Scientist: The target is a phage tail assembly protein from Pseudomonadaceae, possibly just one domain of it, and the binder is a nanobody. How does the starting design sit?

Target: MAEPLSFTLKFPFKNAAGDTISKLPIKRLKRKDISAAQTHTKDEAAMEDILVAKLLGITIEDLVEFDIADSKLATEVLREMANGGDLAAVLGRGAVAGAEAAAV

Starting nanobody: QVQLVESGGGLVQAGGSLRLSCGASGTILDEYLVGWYRQASGKQRELVASILISGILNYADSVKGRFTISRDNAKNTVYLQMNSLKPEDTAVYYCKALNRFSASSEEYWGQGTQVTVSS

Backbone model:
Amino acid sequence: MAEPLSFTLKFPFKNAAGDTISKLPIKRLKRKDISAAQTHTKDEAAMEDILVAKLLGITIEDLVEFDIADSKLATEVLREMANGGDLAAVLGRGAVAGAEAAAV
Amino acid sequence: QVQLVESGGGLVQAGGSLRLSCGASGTILDEYLVGWYRQASGKQRELVASILISGILNYADSVKGRFTISRDNAKNTVYLQMNSLKPEDTAVYYCKALNRFSASSEEYWGQGTQVTVSS
Repeated sequence: MAEPLSFTLKFPFKNAAGDTISKLPIKRLKRKDISAAQTHTKDEAAMEDILVAKLLGITIEDLVEFDIADSKLATEVLREMANGGDLAAVLGRGAVAGAEAAAV
Repeated sequence: QVQLVESGGGLVQAGGSLRLSCGASGTILDEYLVGWYRQASGKQRELVASILISGILNYADSVKGRFTISRDNAKNTVYLQMNSLKPEDTAVYYCKALNRFSASSEEYWGQGTQVTVSS
């Protein structure tokens, strides 16, 4: 059984509720999620943030506290998900310590 | 320095088609939120279509089914294909690129291209 995909922040932080945000399970989005975001707002940046927050299972309030590097990588994950691409490959580009790199 | 240049506007009869191009220099557009906006005389500028960094597309209700936004990363260009044009589509069309990952959320606009649809 392959491990579930997760997004690991390069720059973890503690949110307002006191939770450490460092490794988040990735949820695939469905057409209904995109439609809901498009109905909610016509602000392009807000719409994209809603979808990124959904795929990471976090609030917008948590997402806005991400380091810019983590925000950019999370948006790239959304792009690959939307294109039906290989999410493991995108996540591997952002991480050094992947299982395939360990070889032990 | 980011520069955006729109092209492809002109005069066309109702029912006709035009393809607008937004070419960029000084940056790679696929890292930007890119949108087409239009401003008819005496009206506020309004969003027509946009393509998100993620590639998700958005359209104004008035153009859904008639207009298509697309991006060609090899040419660093964003297009707006406009079919079944109506006199109500007459406006100056502007390309906007938003860099949301810069500290200042930099916003760039092209010069605009006139689209005139005659009945």

Colleague: All structures and binding effects here are model predictions, not laboratory results. Numbering runs sequentially along each chain, without an antibody scheme. The nanobody rests on a helical surface, with CDR2 reaching the target's Q38, E44, M47, E48 and R79. CDR1 and CDR3 add salt bridges and packing.

Scientist: The first step is D30S in CDR1. The binder's D30 meets the target's R79 through a salt bridge and a backbone hydrogen bond.

Colleague: Predicted binding is about the same, so the starting design remains the parent, our best so far. Serine keeps only the backbone bond, which suggests the salt bridge adds little.

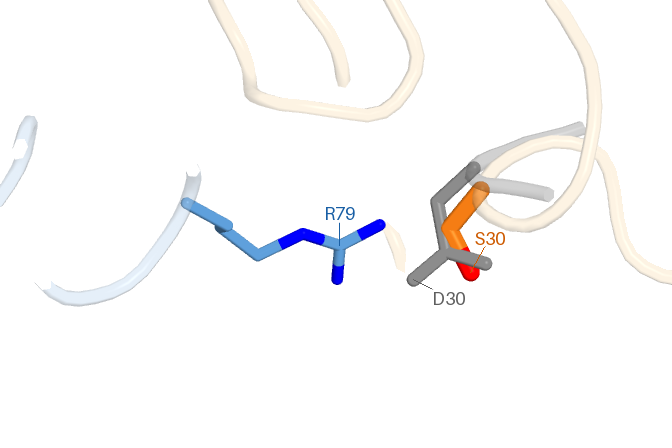
D30S beside the target's R79, with old side chains gray, new ones orange and target residues blue. Dashes in these pictures mark polar contacts in a single prediction; some don't hold up in repeat predictions, and the text doesn't count them.

Scientist: What about L33Y with R100P? In CDR1, L33 lies against the target's E44 and A45. In CDR3, R100 touches A45 and pairs with E48 and D49.

Colleague: That is expected to hurt, and the model cannot place the variant reliably. Proline removes a positive charge and constrains the loop, while tyrosine adds bulk. Either could be responsible.

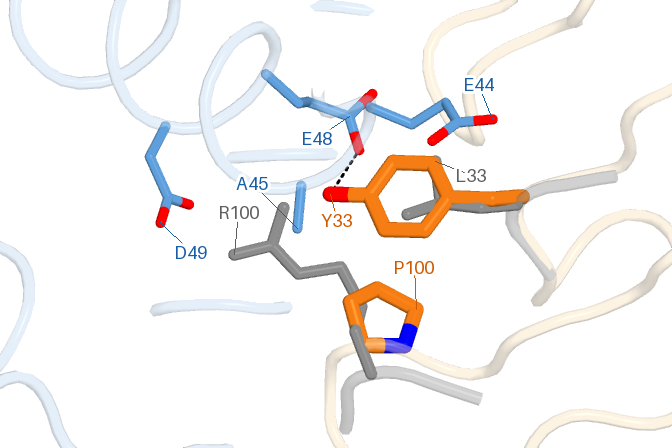
L33Y and R100P with the target's E44, A45, E48 and D49.

Scientist: And N58L in CDR2? The asparagine hydrogen-bonds to the target's Q38 and touches M47.

Colleague: It is superior by the score and becomes the parent. Leucine gives up that bond and rests against the target's E44 and M47. The binder's L47 now touches E44 too, and S50 hydrogen-bonds to it, so a closer fit around E44 may explain the gain.

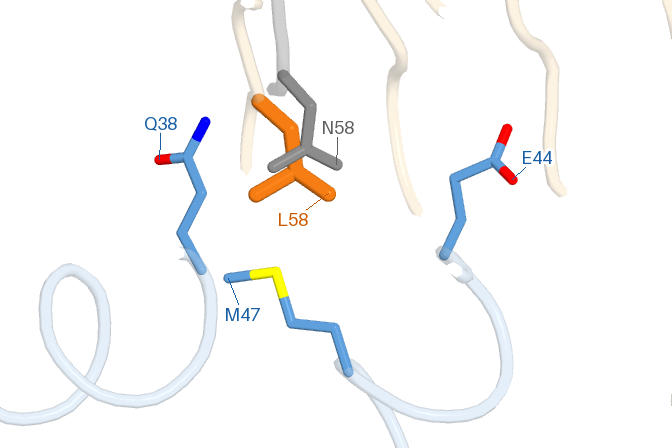
N58L near the target's Q38, E44 and M47.

Scientist: Next come G55D and R100K. G55 in CDR2 has no consistent contact, and R100 pairs with the target's E48 and D49.

Colleague: Predicted binding is stronger, and both changes carry forward. D55 lies against the target's R79, forms a salt bridge with it and hydrogen-bonds to N83. K100 preserves arginine's contacts. The new contacts make D55 a plausible contributor, but neither change appears alone.

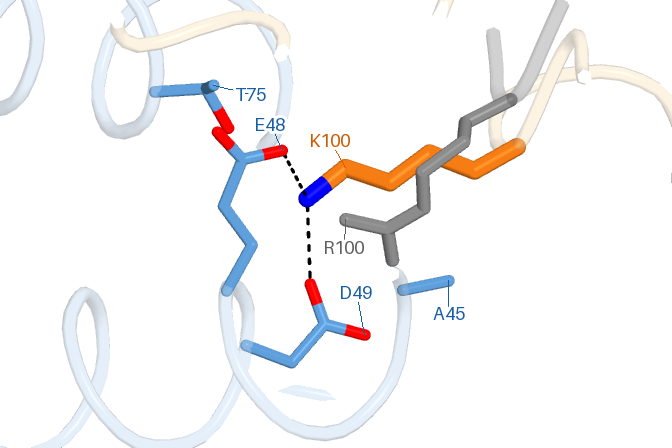
R100K with the target's A45, E48, D49 and T75.

Scientist: How about I53K with D55R? I53 in CDR2 touches the target's T75, and its backbone bonds to E48 and R79. D55 meets R79 and N83.

Colleague: The pair is predicted to be severely damaging, and no dependable pose emerges. Both changes bring positive charge near R79, so repulsion is a reasonable guess.

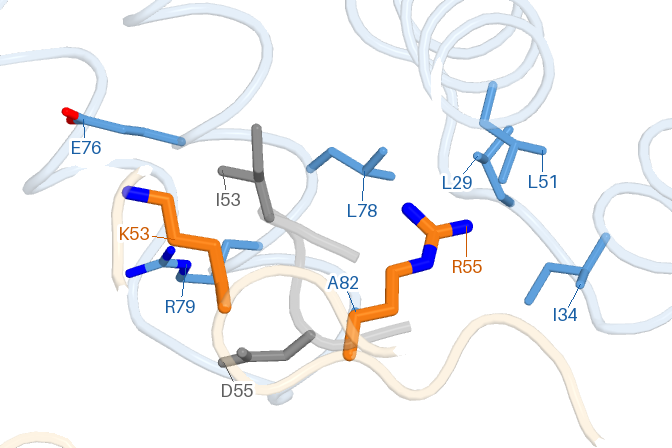
I53K and D55R laid onto the parent's pose, near the target's L78, R79 and A82.

Scientist: Then E31K with I56M? E31 in CDR1 forms a salt bridge with the target's K72, and I56 in CDR2 nestles against I34 and L78.

Colleague: That is far inferior by the score. Methionine keeps those contacts and also reaches L51 and A82, but K31 loses the bridge and sits near the similarly charged R79. I suspect the charge reversal, although methionine could also fit poorly.

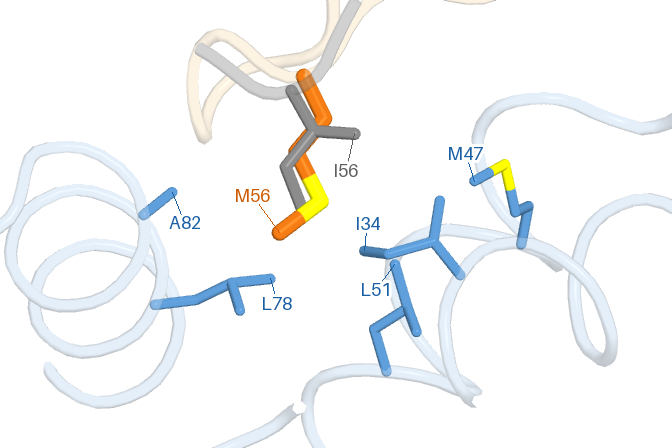
I56M among the target's I34, M47, L51, L78 and A82.

Scientist: What of S54Y with D55W? S54 in CDR2 bonds to the target's E48 through backbone and side chain, and touches L78 and R79. D55 adjoins R79 and N83.

Colleague: Predicted binding is much weaker, and the model finds no convincing placement. Large rings probably crowd a turn where small polar side chains fit, though the blame cannot be divided.

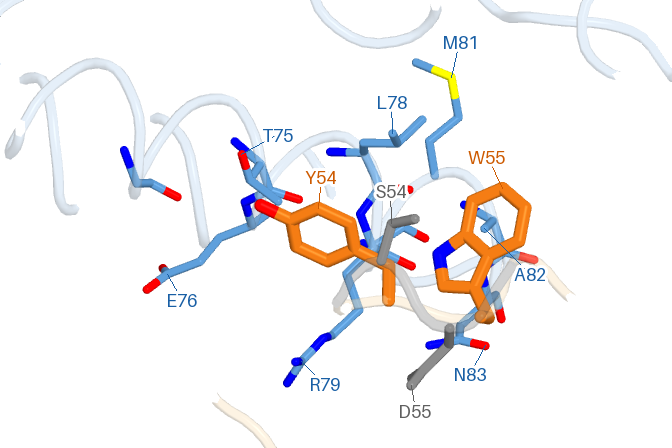
S54Y and D55W laid onto the parent's pose, near the target's T75, L78, R79 and N83.

Scientist: Now L58N with L98H. In this parent, L58 touches the target's Q38 and M47, while L98 in CDR3 only grazes A45.

Colleague: Together they are predicted to be advantageous, giving a new parent. N58 regains its hydrogen bond to Q38, the binder's L57 backbone bonds there too, and L52 touches M47. H98 still just brushes A45. Meanwhile D55 loses its salt bridge to R79, and the binder's Y37 and K96 lose their links to E44. Since leucine was favored at 58 earlier, the preference may depend on context, or H98 may help in a way the contacts don't show.

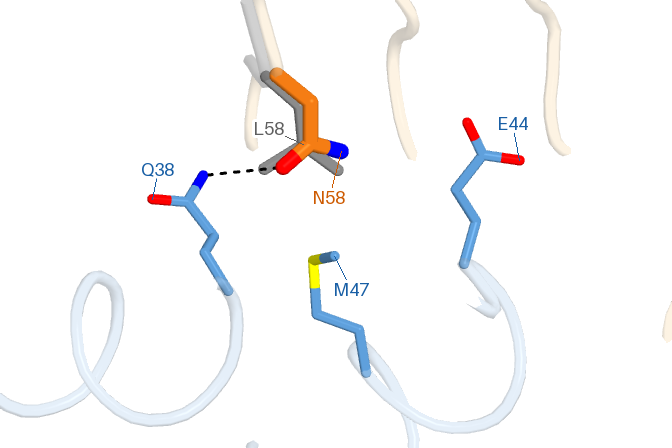
L58N near the target's Q38, E44 and M47.

Scientist: What does S50D do? That CDR2 serine touches the target's E44 and hydrogen-bonds to it.

Colleague: It is expected to hurt. Aspartate puts a negative charge beside E44 in place of a hydrogen-bond donor. The binder's K96 regains its bridge to E44, apparently without offsetting the repulsion.

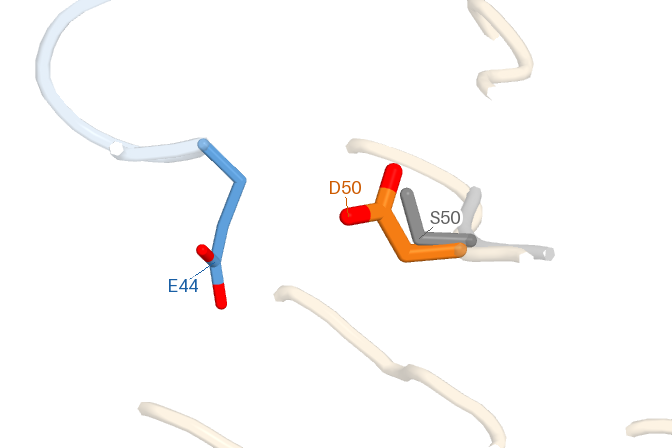
S50D beside the target's E44.

Scientist: Suppose S50D comes with S105G. S50 bonds to the target's E44, and S105 in CDR3 has no lasting contact.

Colleague: By the score, that falls far below the parent. D50 again faces E44, and G105 makes no steady contact. Glycine might loosen the loop, but the contacts don't explain the larger drop.

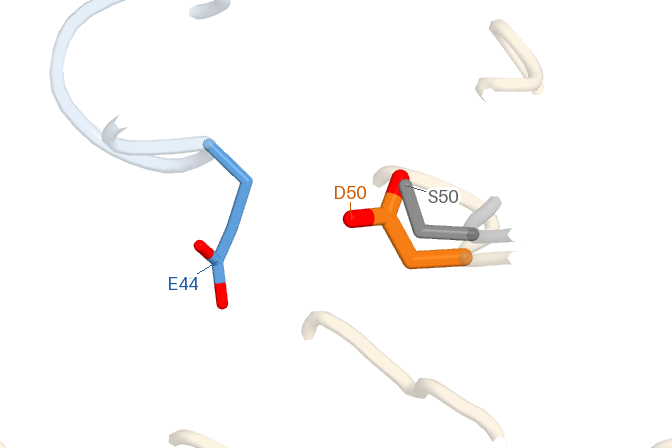
S50D and the target's E44, in the variant that includes S105G.

Scientist: And D30N with L33F? D30 now has only its backbone bond to the target's R79, and L33 rests on E44 and A45.

Colleague: Predicted binding is weaker. N30 keeps the backbone bond. F33 additionally reaches E48, but the binder's S50 stops packing against E44. The ring may disturb its neighbors, though this step doesn't isolate it.

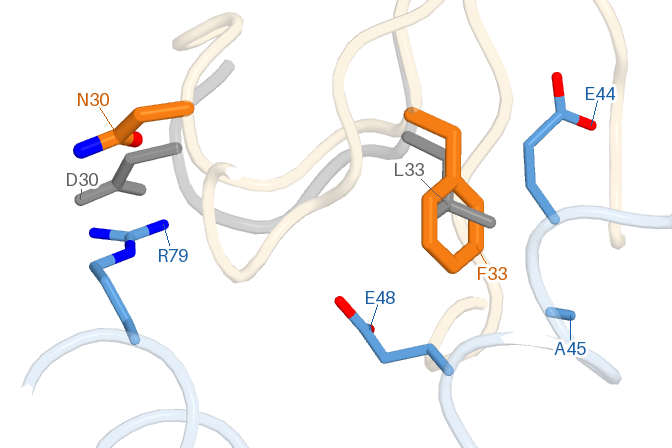
L33F and D30N with the target's E44, A45, E48 and R79.

Scientist: What about L33S alone, replacing the leucine that covers the target's E44 and A45?

Colleague: It is inferior to the parent by the score. Serine hardly reaches E44, and the binder's E31 loses its bridge to K72, although S54 gains packing against E48. Leucine's bulk probably fills this spot and helps position CDR1.

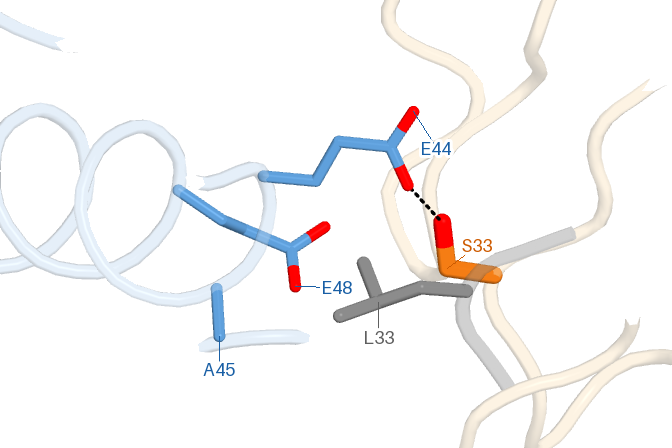
L33S near the target's E44, A45 and E48.

Scientist: Take D30S and L33S together, at the backbone bond to the target's R79 and the packing on E44 and A45.

Colleague: The combination is predicted to be damaging. S30 makes no consistent contact, S33 only skims E44, and both E31's bridge and S50's packing disappear. Given the previous step, L33S could account for the decline.

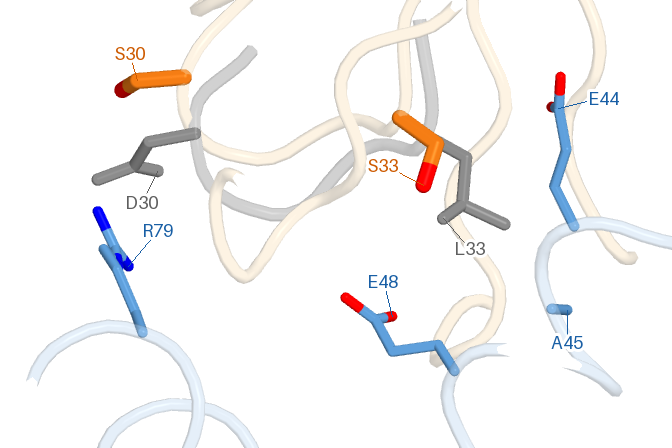
L33S and D30S with the target's E44, A45, E48 and R79.

Scientist: How does D30I with L52F fare? D30's backbone bonds to the target's R79, and L52 in CDR2 sits against E44, M47 and E48.

Colleague: It is expected to hurt badly. I30 touches R79 without the bond, and F52 keeps leucine's partners. However, the binder's S50 loses its hold on E44, and E31 its bridge to K72. The ring may force the surfaces out of alignment, but isoleucine could contribute.

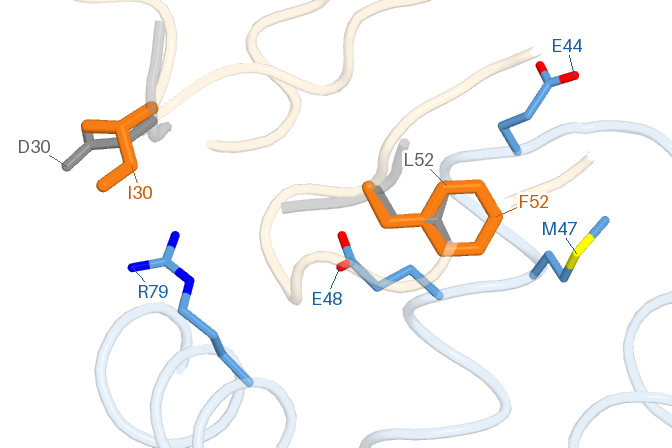
L52F and D30I with the target's E44, M47, E48 and R79.

Scientist: And L33S with L57T? L33 contacts the target's E44 and A45, while L57 in CDR2 bonds to Q38 through its backbone.

Colleague: Predicted binding weakens. T57 keeps the backbone bond, and S33 again scarcely meets E44. The binder's R71 no longer sits near the similarly charged R79, but that evidently doesn't make up for losing leucine at 33.

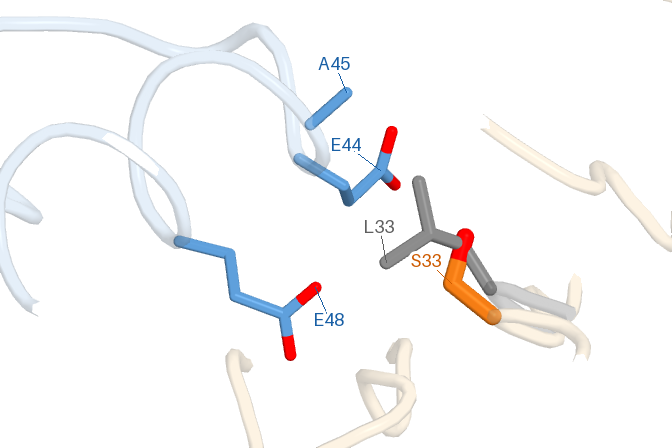
L33S and the target's E44, A45 and E48, in the variant that includes L57T.

Scientist: What about Y32L with S50D? Y32 in CDR1 has no stable contact, and S50 hydrogen-bonds to the target's E44.

Colleague: This is far inferior by the score, with no trustworthy pose. Repulsion between D50 and E44 probably contributes. Y32 might support the loop's shape, but that is speculation.

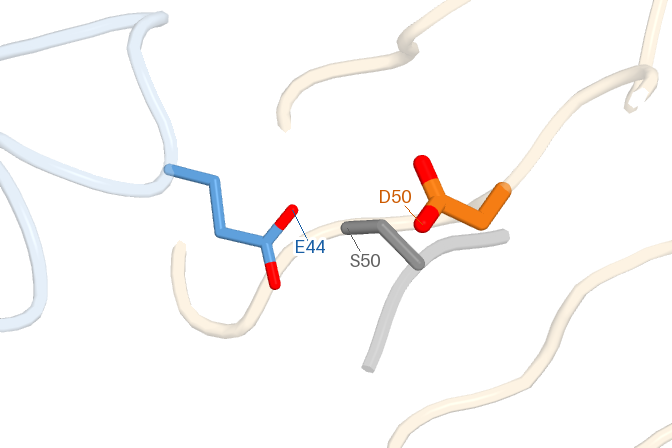
S50D and the target's E44, in the variant that includes Y32L.

Scientist: Which design is best overall?

Colleague: The parent from the L58N and L98H step. It carries G55D, L98H and R100K, with position 58 back to asparagine. Its predicted binding is much stronger than the starting design's, and its interface is modelled with confidence.

Final nanobody: QVQLVESGGGLVQAGGSLRLSCGASGTILDEYLVGWYRQASGKQRELVASILISDILNYADSVKGRFTISRDNAKNTVYLQMNSLKPEDTAVYYCKAHNKFSASSEEYWGQGTQVTVSS

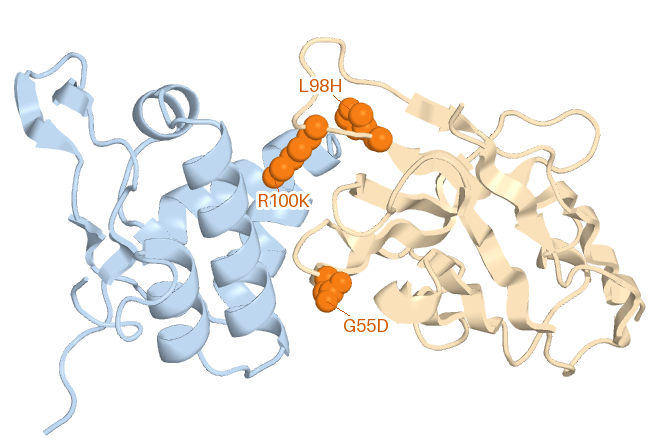
The final complex, with the target pale blue, the binder pale orange and side chains that differ from the start shown as orange spheres.

Scientist: So what does this target want from a binder?

Colleague: The predictions favor matching its charges. Against the target's acidic E44, E48 and D49, that means small hydrogen-bond donors at binder positions 50 and 54 and a positive side chain at 100. Near the target's K72 and R79, they favor acidic residues at 31 and 55, with D55 also bonding to N83. Charge at 30 seems dispensable.

Medium-sized aliphatic side chains at binder positions 33, 52, 53 and 56 supply packing, joined by F101 against the target's S71 and K72. Position 58 can take asparagine or leucine, depending on context.

The clearest things to avoid are aspartate at 50 and serine at 33. With less certainty, because those changes come in pairs, the predictions also disfavor new positive charges near R79, proline at 100 and aromatic rings at 33, 52, 54 or 55.